# Changing a nanobody against guanylate kinase

The target is guanylate kinase from Chlorobium luteolum: MAEEIERVGRLVVFSAPSGTGKSTIARRVLERFPSMRFSVSATTRPMREGEVDGVNYHFLSKEDFESEIRNGGFIEHEFFFGNHYGTLLQKTREAMAQGTDLLLDLDVKGAMNLKKLFPDSSLLVFLAPPSMDVLKERLQSRKSEDEESLKLRLERARLELGFADRFDTVIINDTLEDAVEAVILAISNFLSTKQTT

The starting binder is a nanobody: QVQLQESGGGLVQPGGSLRLSCAASGSVSNIYLMGWYRQPPGKQREWVATILGGEITVYADSVKGRFAISRDNAKNTVYLQMNDLKPEDTAVYYCNAIYNGVRSWGQGTQVTVSS

Co-folded model of the target and the binder:
């Protein structure tokens, strides 16, 4: 333990209601921080042509995914339309040990779980629309044509907004460039803070 | 950055009401998130209520149905109407806001519920 300690990688977590522009902001963040990596989720969905295991997803069999669940191997996991999705704890720890900063896209429950596991090494960023009316307009412009589906997305978004105060910071995506600048500043400040270990 | 000033605390009997106010000042416009925390005697600070975008309100289970958060957007002022107060509501109440990714706290106002 006497030699120079390598830097431990840190975790930046985005949560946002659907239609808030989270993926666009995430891409801009990865361009600004080129050594940061996007966290690769695990899934039981079959790999599609052109996808690469370990790049698009960690593609697991249903049996292997369920084994990881039993062994406590996920930070979070969910079941969507016949397939499992999750964030592997071991893969996250391996990246951190290598000094790699990760960007993660989690729902609010997953973000809360991650913060419990990594309280000093994580930054939780909630990306919010300016209002529910603006969010509705954005979802409608993206060809969300099923009225029942739109209603469910808006109801989910309202519930998710109720967790915003529990995040380390909340950034409004009204103007994309302003939101990107605010997120980049928050991440820069977090990454420049000295680590406790 | 944002400076927050609470007012409206005091001594009240169980079942009574109080209205807290928190005015935000400084070089700010359009604060999106404002809210209230409280610190009961000998306990950690705990979340009470939040208002987002001037319209979305969220409450801790312990105060739901008794407290109402509201906001005057023109004044960047948040209010907490506290009804049916109970001895366990005794605490220092802190206003908070998030502006440009930075959370700010007020100095706190004492609320005491005692017969």
């Amino acid at each position: 333990m006497a030699e120079e300690i390598e830097r431990v990688g840190r975790l930046v977590v985005f949560s946002a209601p659907s239609g808030t522009g989270k993926s666009t902001i995430a891409r801009r963040v990865l361009e600004r921080f080129p050594s940061m990596r996007f966290s690769v989720s695990a899934t039981t969905r079959p790999m599609r042509e052109g996808e690469v295991d370990g790049v698009n997803y960690h593609f697991l069999s249903k049996e292997d995914f369920e084994s990881e669940i039993r062994n406590g191997g996920f930070i979070e996991h969910e079941f969507f339309f016949g397939n499992h999705y999750g964030t592997l704890l071991q893969k996250t720890r391996e990246a951190m040990a290598q000094g790699t900063d990760l960007l993660l896209d989690l729902d609010v429950k997953g973000a809360m779980n991650l913060k419990k596991l990594f309280p000093d090494s994580s930054l939780l960023v909630f990306l919010a629309p300016p209002s529910m009316d603006v969010l509705k307009e954005r979802l409608q412009s993206r060809k969300s044509e099923d009225e029942e589906s739109l209603k469910l997305r808006l109801e989910r978004a309202r519930l998710e907004l109720g967790f915003a105060d529990r995040f380390d910071t909340v950034i409004i995506n009204d103007t994309l460039e302003d939101a990107v600048e605010a997120v980049i500043l928050a991440i820069s400040n977090f990454l420049s803070t000295k680590q406790t270990t | 950055q944002v400076q927050l000033q609470e007012s409206g605390g005091g001594l009240v009997q169980p079942g009574g009401s109080l209205r807290l106010s928190c005015a935000a000042s400084g070089s700010v416009s359009n604060i999106y998130l404002m809210g209230w925390y409280r610190q009961p005697p000998g306990k950690q600070r705990e979340w009470v209520a939040t208002i987002l975008g001037g319209e979305i309100t969220v409450y801790a289970d312990s105060v739901k149905g008794r407290f109402a958060i509201s906001r005057d957007n023109a004044k960047n002022t948040v209010y907490l109407q506290m009804n049916d107060l109970k001895p366990e509501d005794t605490a220092v109440y802190y206003c908070n806001a998030i502006y440009n990714g930075v959370r700010s706290w007020g100095q706190g106002t004492q609320v005491t519920v005692s017969s």

The target site spans helical residues Met132, Arg158, Leu161, Gly162 and Ala164 to Arg166, strand residues Ala128 and Val170 to Ile172, and the adjoining loops. Numbering is sequential along each chain, not by an antibody scheme, and every residue named from 128 upward is the target's.

All structures and all gains or losses in binding are computed predictions, unconfirmed by measurement. Each trial alters the current lead, initially the starting nanobody, and is compared with it.

## Trial 1: Leu33Ala

Q: What happens when Leu33Ala shortens this CDR1 side chain?

A: The modelled interface deteriorates sharply. Leu33 rests against target Ala164, Asp165 and Val170, whereas the alanine variant cannot be placed reliably. A methyl group probably leaves too much space unfilled.

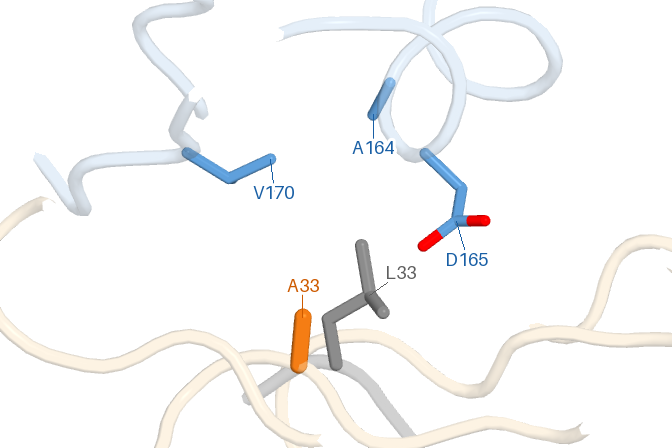
Leu33Ala near Ala164, Asp165 and Val170, with the old side chain gray, the new one orange and target residues blue. The close-ups each come from a single predicted structure, whose polar contacts are dashed; the text follows the consensus of the predictions, so the two can differ.

## Trial 2: Leu33Ile

Q: How does Leu33Ile, a change to leucine's isomer, fare?

A: The modelled interaction gets much weaker, again without a dependable binding arrangement. Isoleucine matches leucine's size but branches nearer the backbone, suggesting that shape matters here as well as bulk.

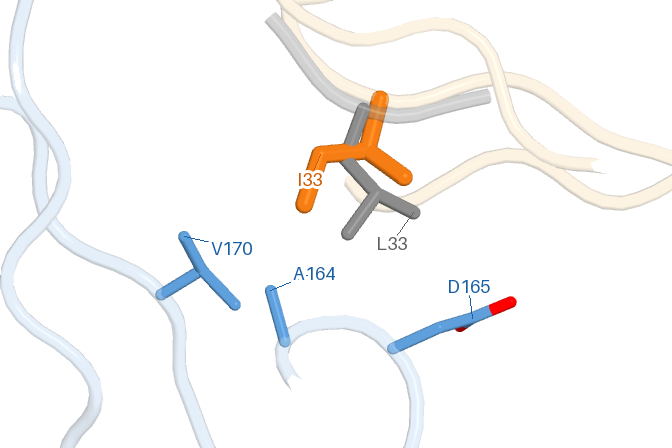
Leu33Ile beside target Ala164, Asp165 and Val170.

## Trial 3: Tyr32Phe

Q: What follows when Tyr32Phe removes a hydroxyl from CDR1?

A: The modelled interface deteriorates. Tyrosine lies against target Ala128, Pro130, Val170 and Ile172 and hydrogen-bonds to the Pro129 backbone. Phenylalanine cannot make that bond and trades Pro130 and Val170 for Leu161. A new hydrogen bond from binder Trp47 to Asp165 evidently does not compensate.

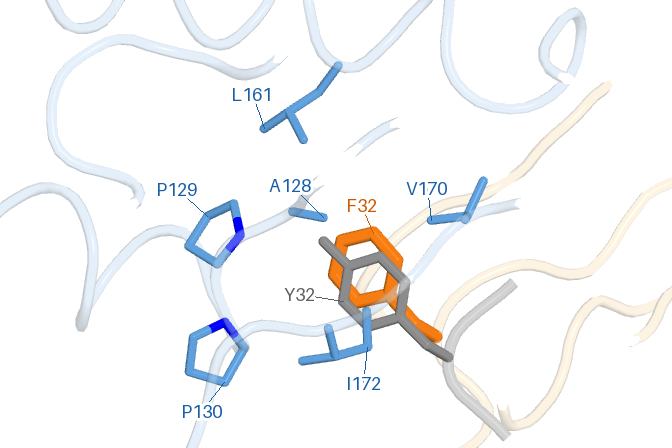
Tyr32Phe among target Ala128, Pro129, Pro130, Leu161, Val170 and Ile172.

## Trial 4: Leu52Val

Q: What does Leu52Val do in CDR2?

A: The modelled interface improves, and this variant becomes the current lead. Leucine only grazes target Leu161 and Ala164, and valine grazes just Leu161. These faint contacts do not explain the gain.

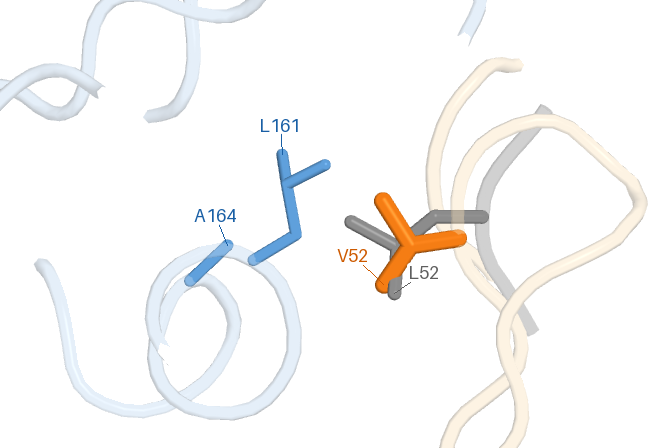
Leu52Val near target Leu161 and Ala164.

## Trial 5: Ile98Val

Q: How does trimming CDR3 with Ile98Val turn out?

A: The modelled interaction gets weaker. Isoleucine sits against target Val170, which valine hardly reaches, so the missing carbon probably costs useful hydrophobic contact.

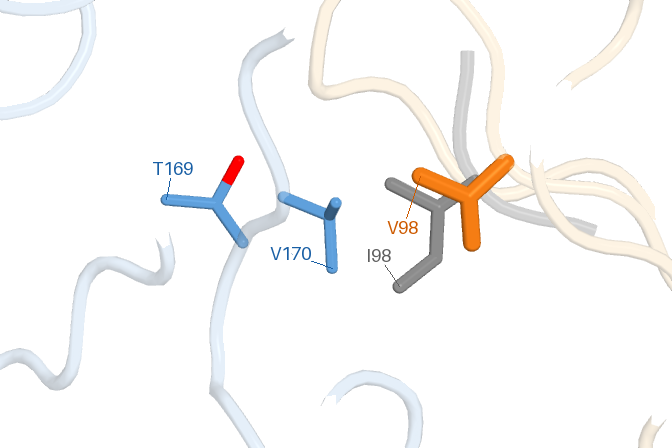
Ile98Val near target Thr169 and Val170.

## Trial 6: Tyr32Phe

Q: What does Tyr32Phe do now that the binder carries Val52?

A: Once more, the modelled interface deteriorates. The ring now meets target Ala128, Ser131 and Leu161, giving up Pro130, Val170, Ile172 and the bond to Pro129. Both trials suggest that the hydroxyl holds the ring in place.

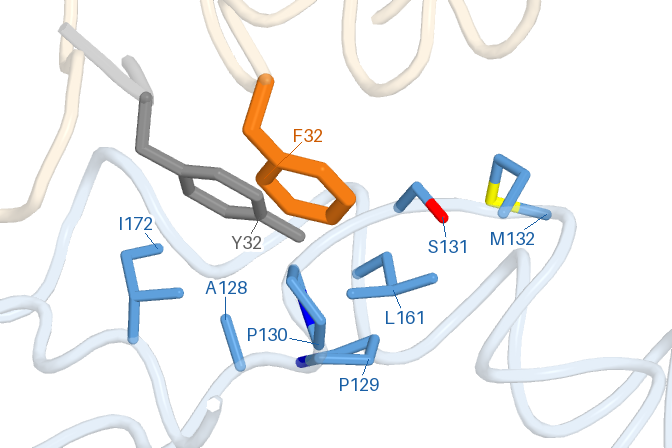
Tyr32Phe with target Ala128, Pro129, Pro130, Ser131, Leu161 and Ile172.

## Trial 7: Arg103Lys

Q: What comes of Arg103Lys, which exchanges positive side chains in CDR3?

A: The modelled interaction gets weaker. Arginine forms a salt bridge with target Asp165 and hydrogen-bonds to the backbones of Asp165 and Phe167. Lysine keeps only the Asp165 backbone bond. The binder shifts, and despite some new packing, its Tyr32 and Thr50 lose their hydrogen bonds. Arginine's broad guanidinium group seems to bridge partners that a single amine cannot.

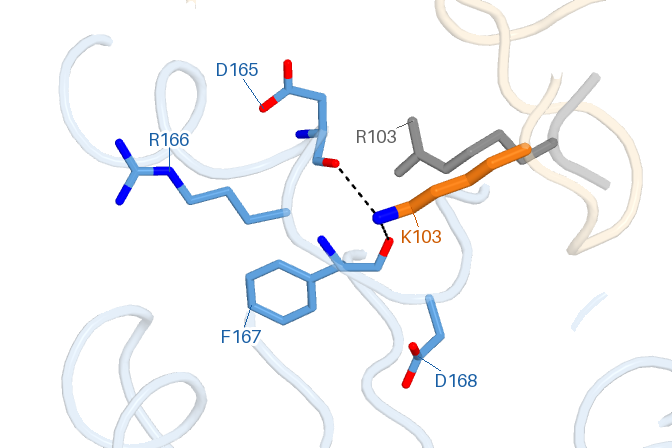
Arg103Lys beside target Asp165 to Asp168.

## Trial 8: Val58Ala

Q: What is the effect of Val58Ala in CDR2?

A: The modelled interface improves greatly, and the current lead takes on Ala58. Both residues contact target Gly162, while framework Tyr37 exchanges packing against Asp165 for a hydrogen bond to its backbone. Glycine leaves the helix surface exposed, and a small partner may let the binder settle against it more comfortably.

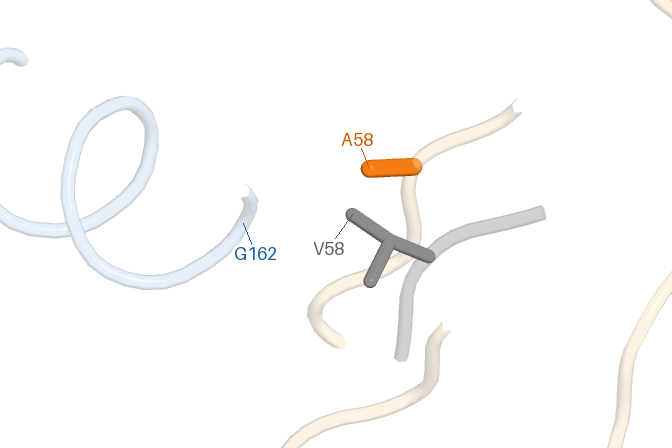
Val58Ala facing target Gly162.

## Trial 9: Ala58Ser

Q: What happens when Ala58Ser adds a hydroxyl at the same spot?

A: The modelled interaction gets much weaker. Serine keeps the contact with target Gly162 and adds a hydrogen bond to its backbone, so the contacts alone do not explain the loss. Burying a polar group here may cost more than the bond repays.

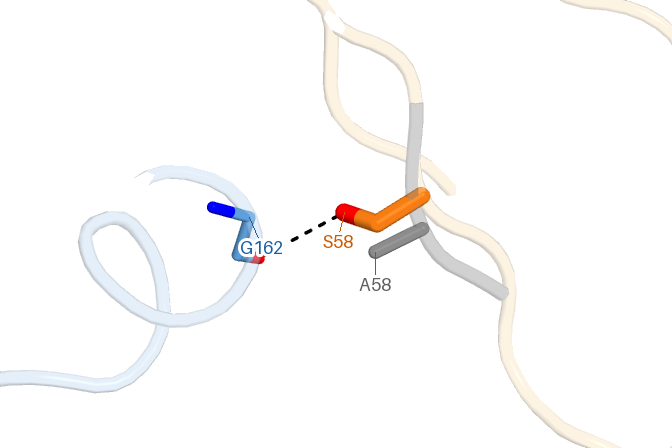
Ala58Ser facing target Gly162.

## Trial 10: Gly101Ala

Q: How does Gly101Ala affect CDR3's fit?

A: The modelled interface is essentially unchanged, so the current lead keeps glycine. Gly101 only brushes target Thr169 and Val170. Alanine hydrogen-bonds to Thr169 through its own backbone, but its methyl finds no packing partner.

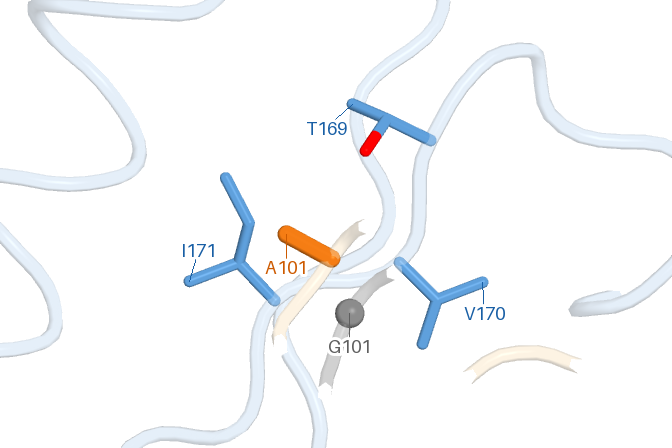
Gly101Ala near target Thr169, Val170 and Ile171.

## Trial 11: Tyr32Asn

Q: What results when Tyr32Asn puts an amide in place of the ring?

A: The modelled interface deteriorates severely. Asparagine contacts target Val170 and Ile172 and bonds to the Val170 backbone, but loses tyrosine's hold on Ala128, Pro129, Pro130 and Leu161. The binder moves, parting its Trp47 from Arg166 and its Ile56 from Met132. A short polar group apparently cannot replace the ring's broad surface.

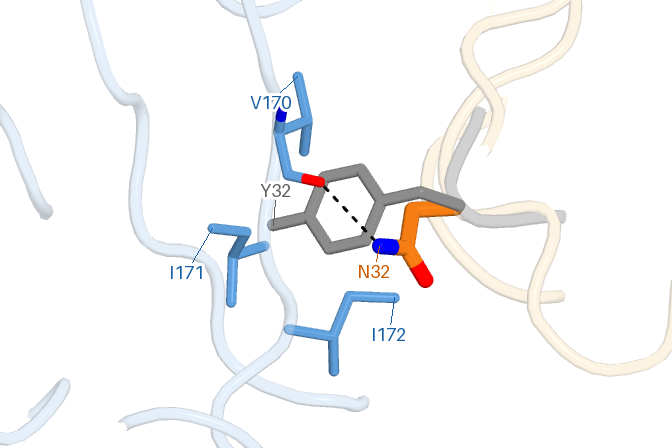
Tyr32Asn near target Val170, Ile171 and Ile172, with the old binder overlaid on the new pose.

## Trial 12: Gly35Ser

Q: What does Gly35Ser do in CDR1?

A: The modelled interaction gets far weaker. Glycine scarcely meets target Asp165, whereas serine hydrogen-bonds to it. However, the binder shifts: Thr50 loses its bond to Asp165, Tyr37 switches from that residue's backbone to its side chain, and Tyr32 leaves Ala128. The added side chain probably crowds an existing network.

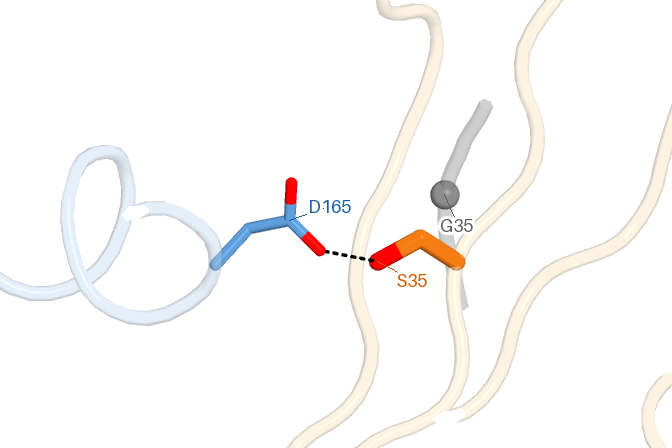
Gly35Ser beside target Asp165.

## Trial 13: Thr50Leu

Q: How does the CDR2 change Thr50Leu fare?

A: The modelled interface deteriorates badly, leaving the binder's placement uncertain. Threonine nestles against target Asp165 and hydrogen-bonds to it. Leucine is larger and has no hydroxyl, which probably makes it a poor neighbour for a carboxylate.

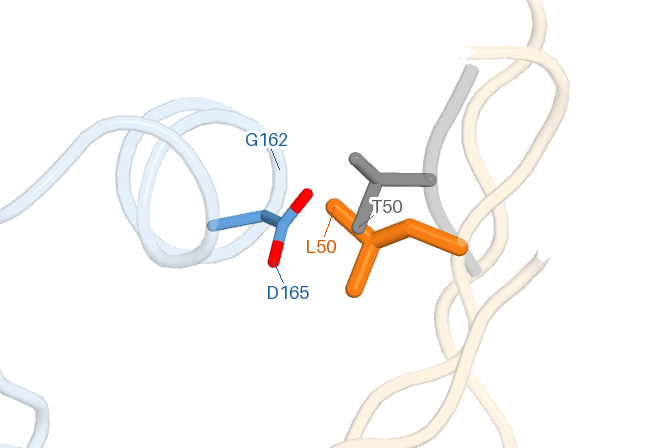
Thr50Leu near target Gly162 and Asp165.

## Trial 14: Gly101Ser

Q: What follows from Gly101Ser in CDR3?

A: The modelled interaction gets stronger, and Ser101 joins the current lead. Where glycine skimmed target Thr169 and Val170, serine leans on Ile171 and hydrogen-bonds to the Ile172 backbone. Binder Asn96 also gains a bond to Asp165. Since alanine made no real difference, the hydroxyl is the likely source of the benefit.

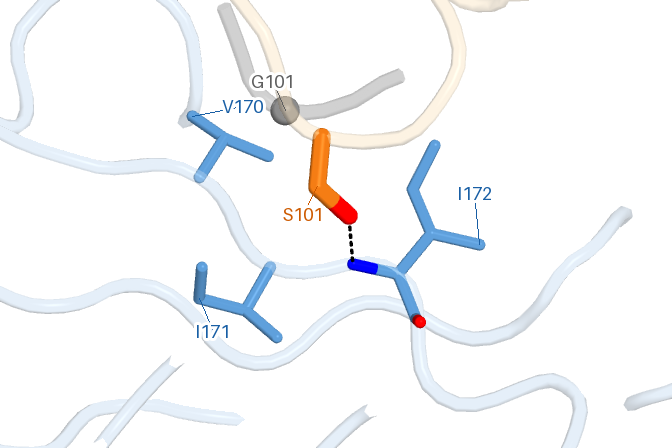
Gly101Ser along target Val170, Ile171 and Ile172.

## Trial 15: Ile56Lys

Q: What happens when Ile56Lys brings a charge into CDR2?

A: The modelled interaction gets much weaker, and no trustworthy complex emerges. Isoleucine fits against target Met132, Arg158 and Leu161. Lysine would put positive charge near both greasy side chains and an arginine, a likely mismatch.

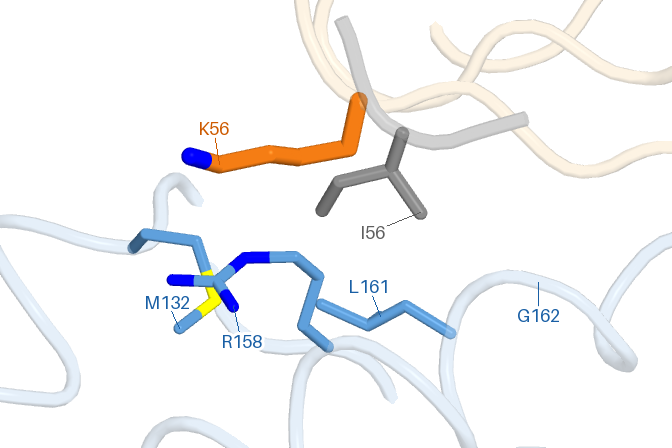
Ile56Lys near target Met132, Arg158, Leu161 and Gly162.

## Trial 16: Ile98Trp

Q: What does enlarging a CDR3 side chain with Ile98Trp do?

A: The modelled interface deteriorates. Tryptophan keeps the contact with target Val170, reaches Asp168 and Thr169, and hydrogen-bonds to Asp165, but binder Trp47 loses its packing against Asp165. With valine also faring worse, the position seems suited to isoleucine's intermediate size.

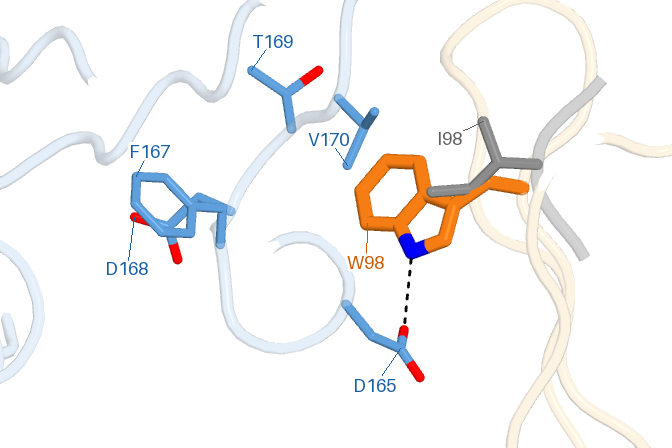
Ile98Trp beside target Asp165 and Phe167 to Val170.

## Trial 17: Ile56Tyr

Q: How does Ile56Tyr, an aromatic change in CDR2, turn out?

A: The modelled interaction gets weaker. Tyrosine stays against target Arg158 but exchanges Met132 and Leu161 for Leu159 and Gly162. Together with the lysine result, this suggests that the patch prefers a compact, nonpolar side chain.

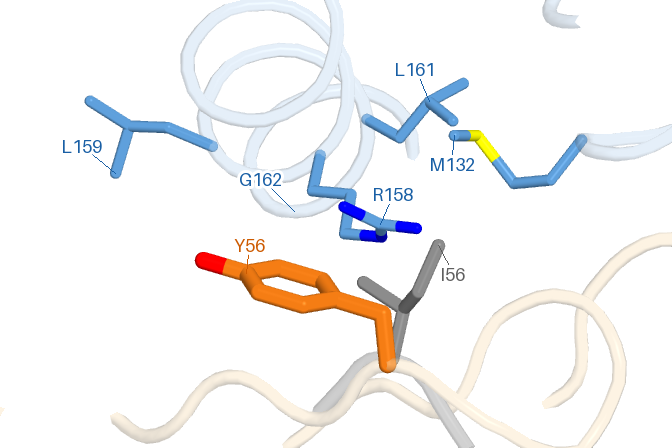
Ile56Tyr among target Met132, Arg158, Leu159, Leu161 and Gly162.

## What this target wants from a binder

The best design overall carries Leu52Val/Val58Ala/Gly101Ser: QVQLQESGGGLVQPGGSLRLSCAASGSVSNIYLMGWYRQPPGKQREWVATIVGGEITAYADSVKGRFAISRDNAKNTVYLQMNDLKPEDTAVYYCNAIYNSVRSWGQGTQVTVSS

Its modelled interaction is much stronger than the starting nanobody's, and its interface is predicted with confidence.

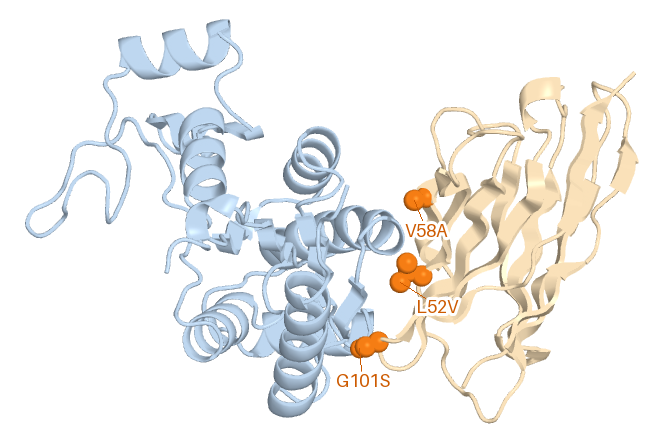
The final complex, with the target pale blue, the binder pale orange and side chains differing from the start as orange spheres.

The predictions favor a polar network around target Asp165: a salt bridge from binder Arg103 and hydrogen bonds from Thr50, Asn96 and, to the aspartate's backbone, Tyr37. Trp47 lies alongside, and position 35 is better left as glycine.

Around that network they favor closely fitted hydrophobic side chains: Leu33 against Ala164, Ile56 against Met132 and Leu161, and Ile98 against Val170. Position 32 appears to need both tyrosine's ring and its hydroxyl. Smaller residues suit three other spots: alanine at 58 opposite Gly162, serine at 101 to reach the Ile172 backbone, and valine at 52, for reasons that remain unclear.

They disfavor lysine at 56 or 103, leucine at 50, large rings at 56 or 98, and trimming or reshaping the hydrophobic anchors. Serine at 35 or 58 is also best avoided: each adds a hydrogen bond, yet the modelled interface deteriorates sharply.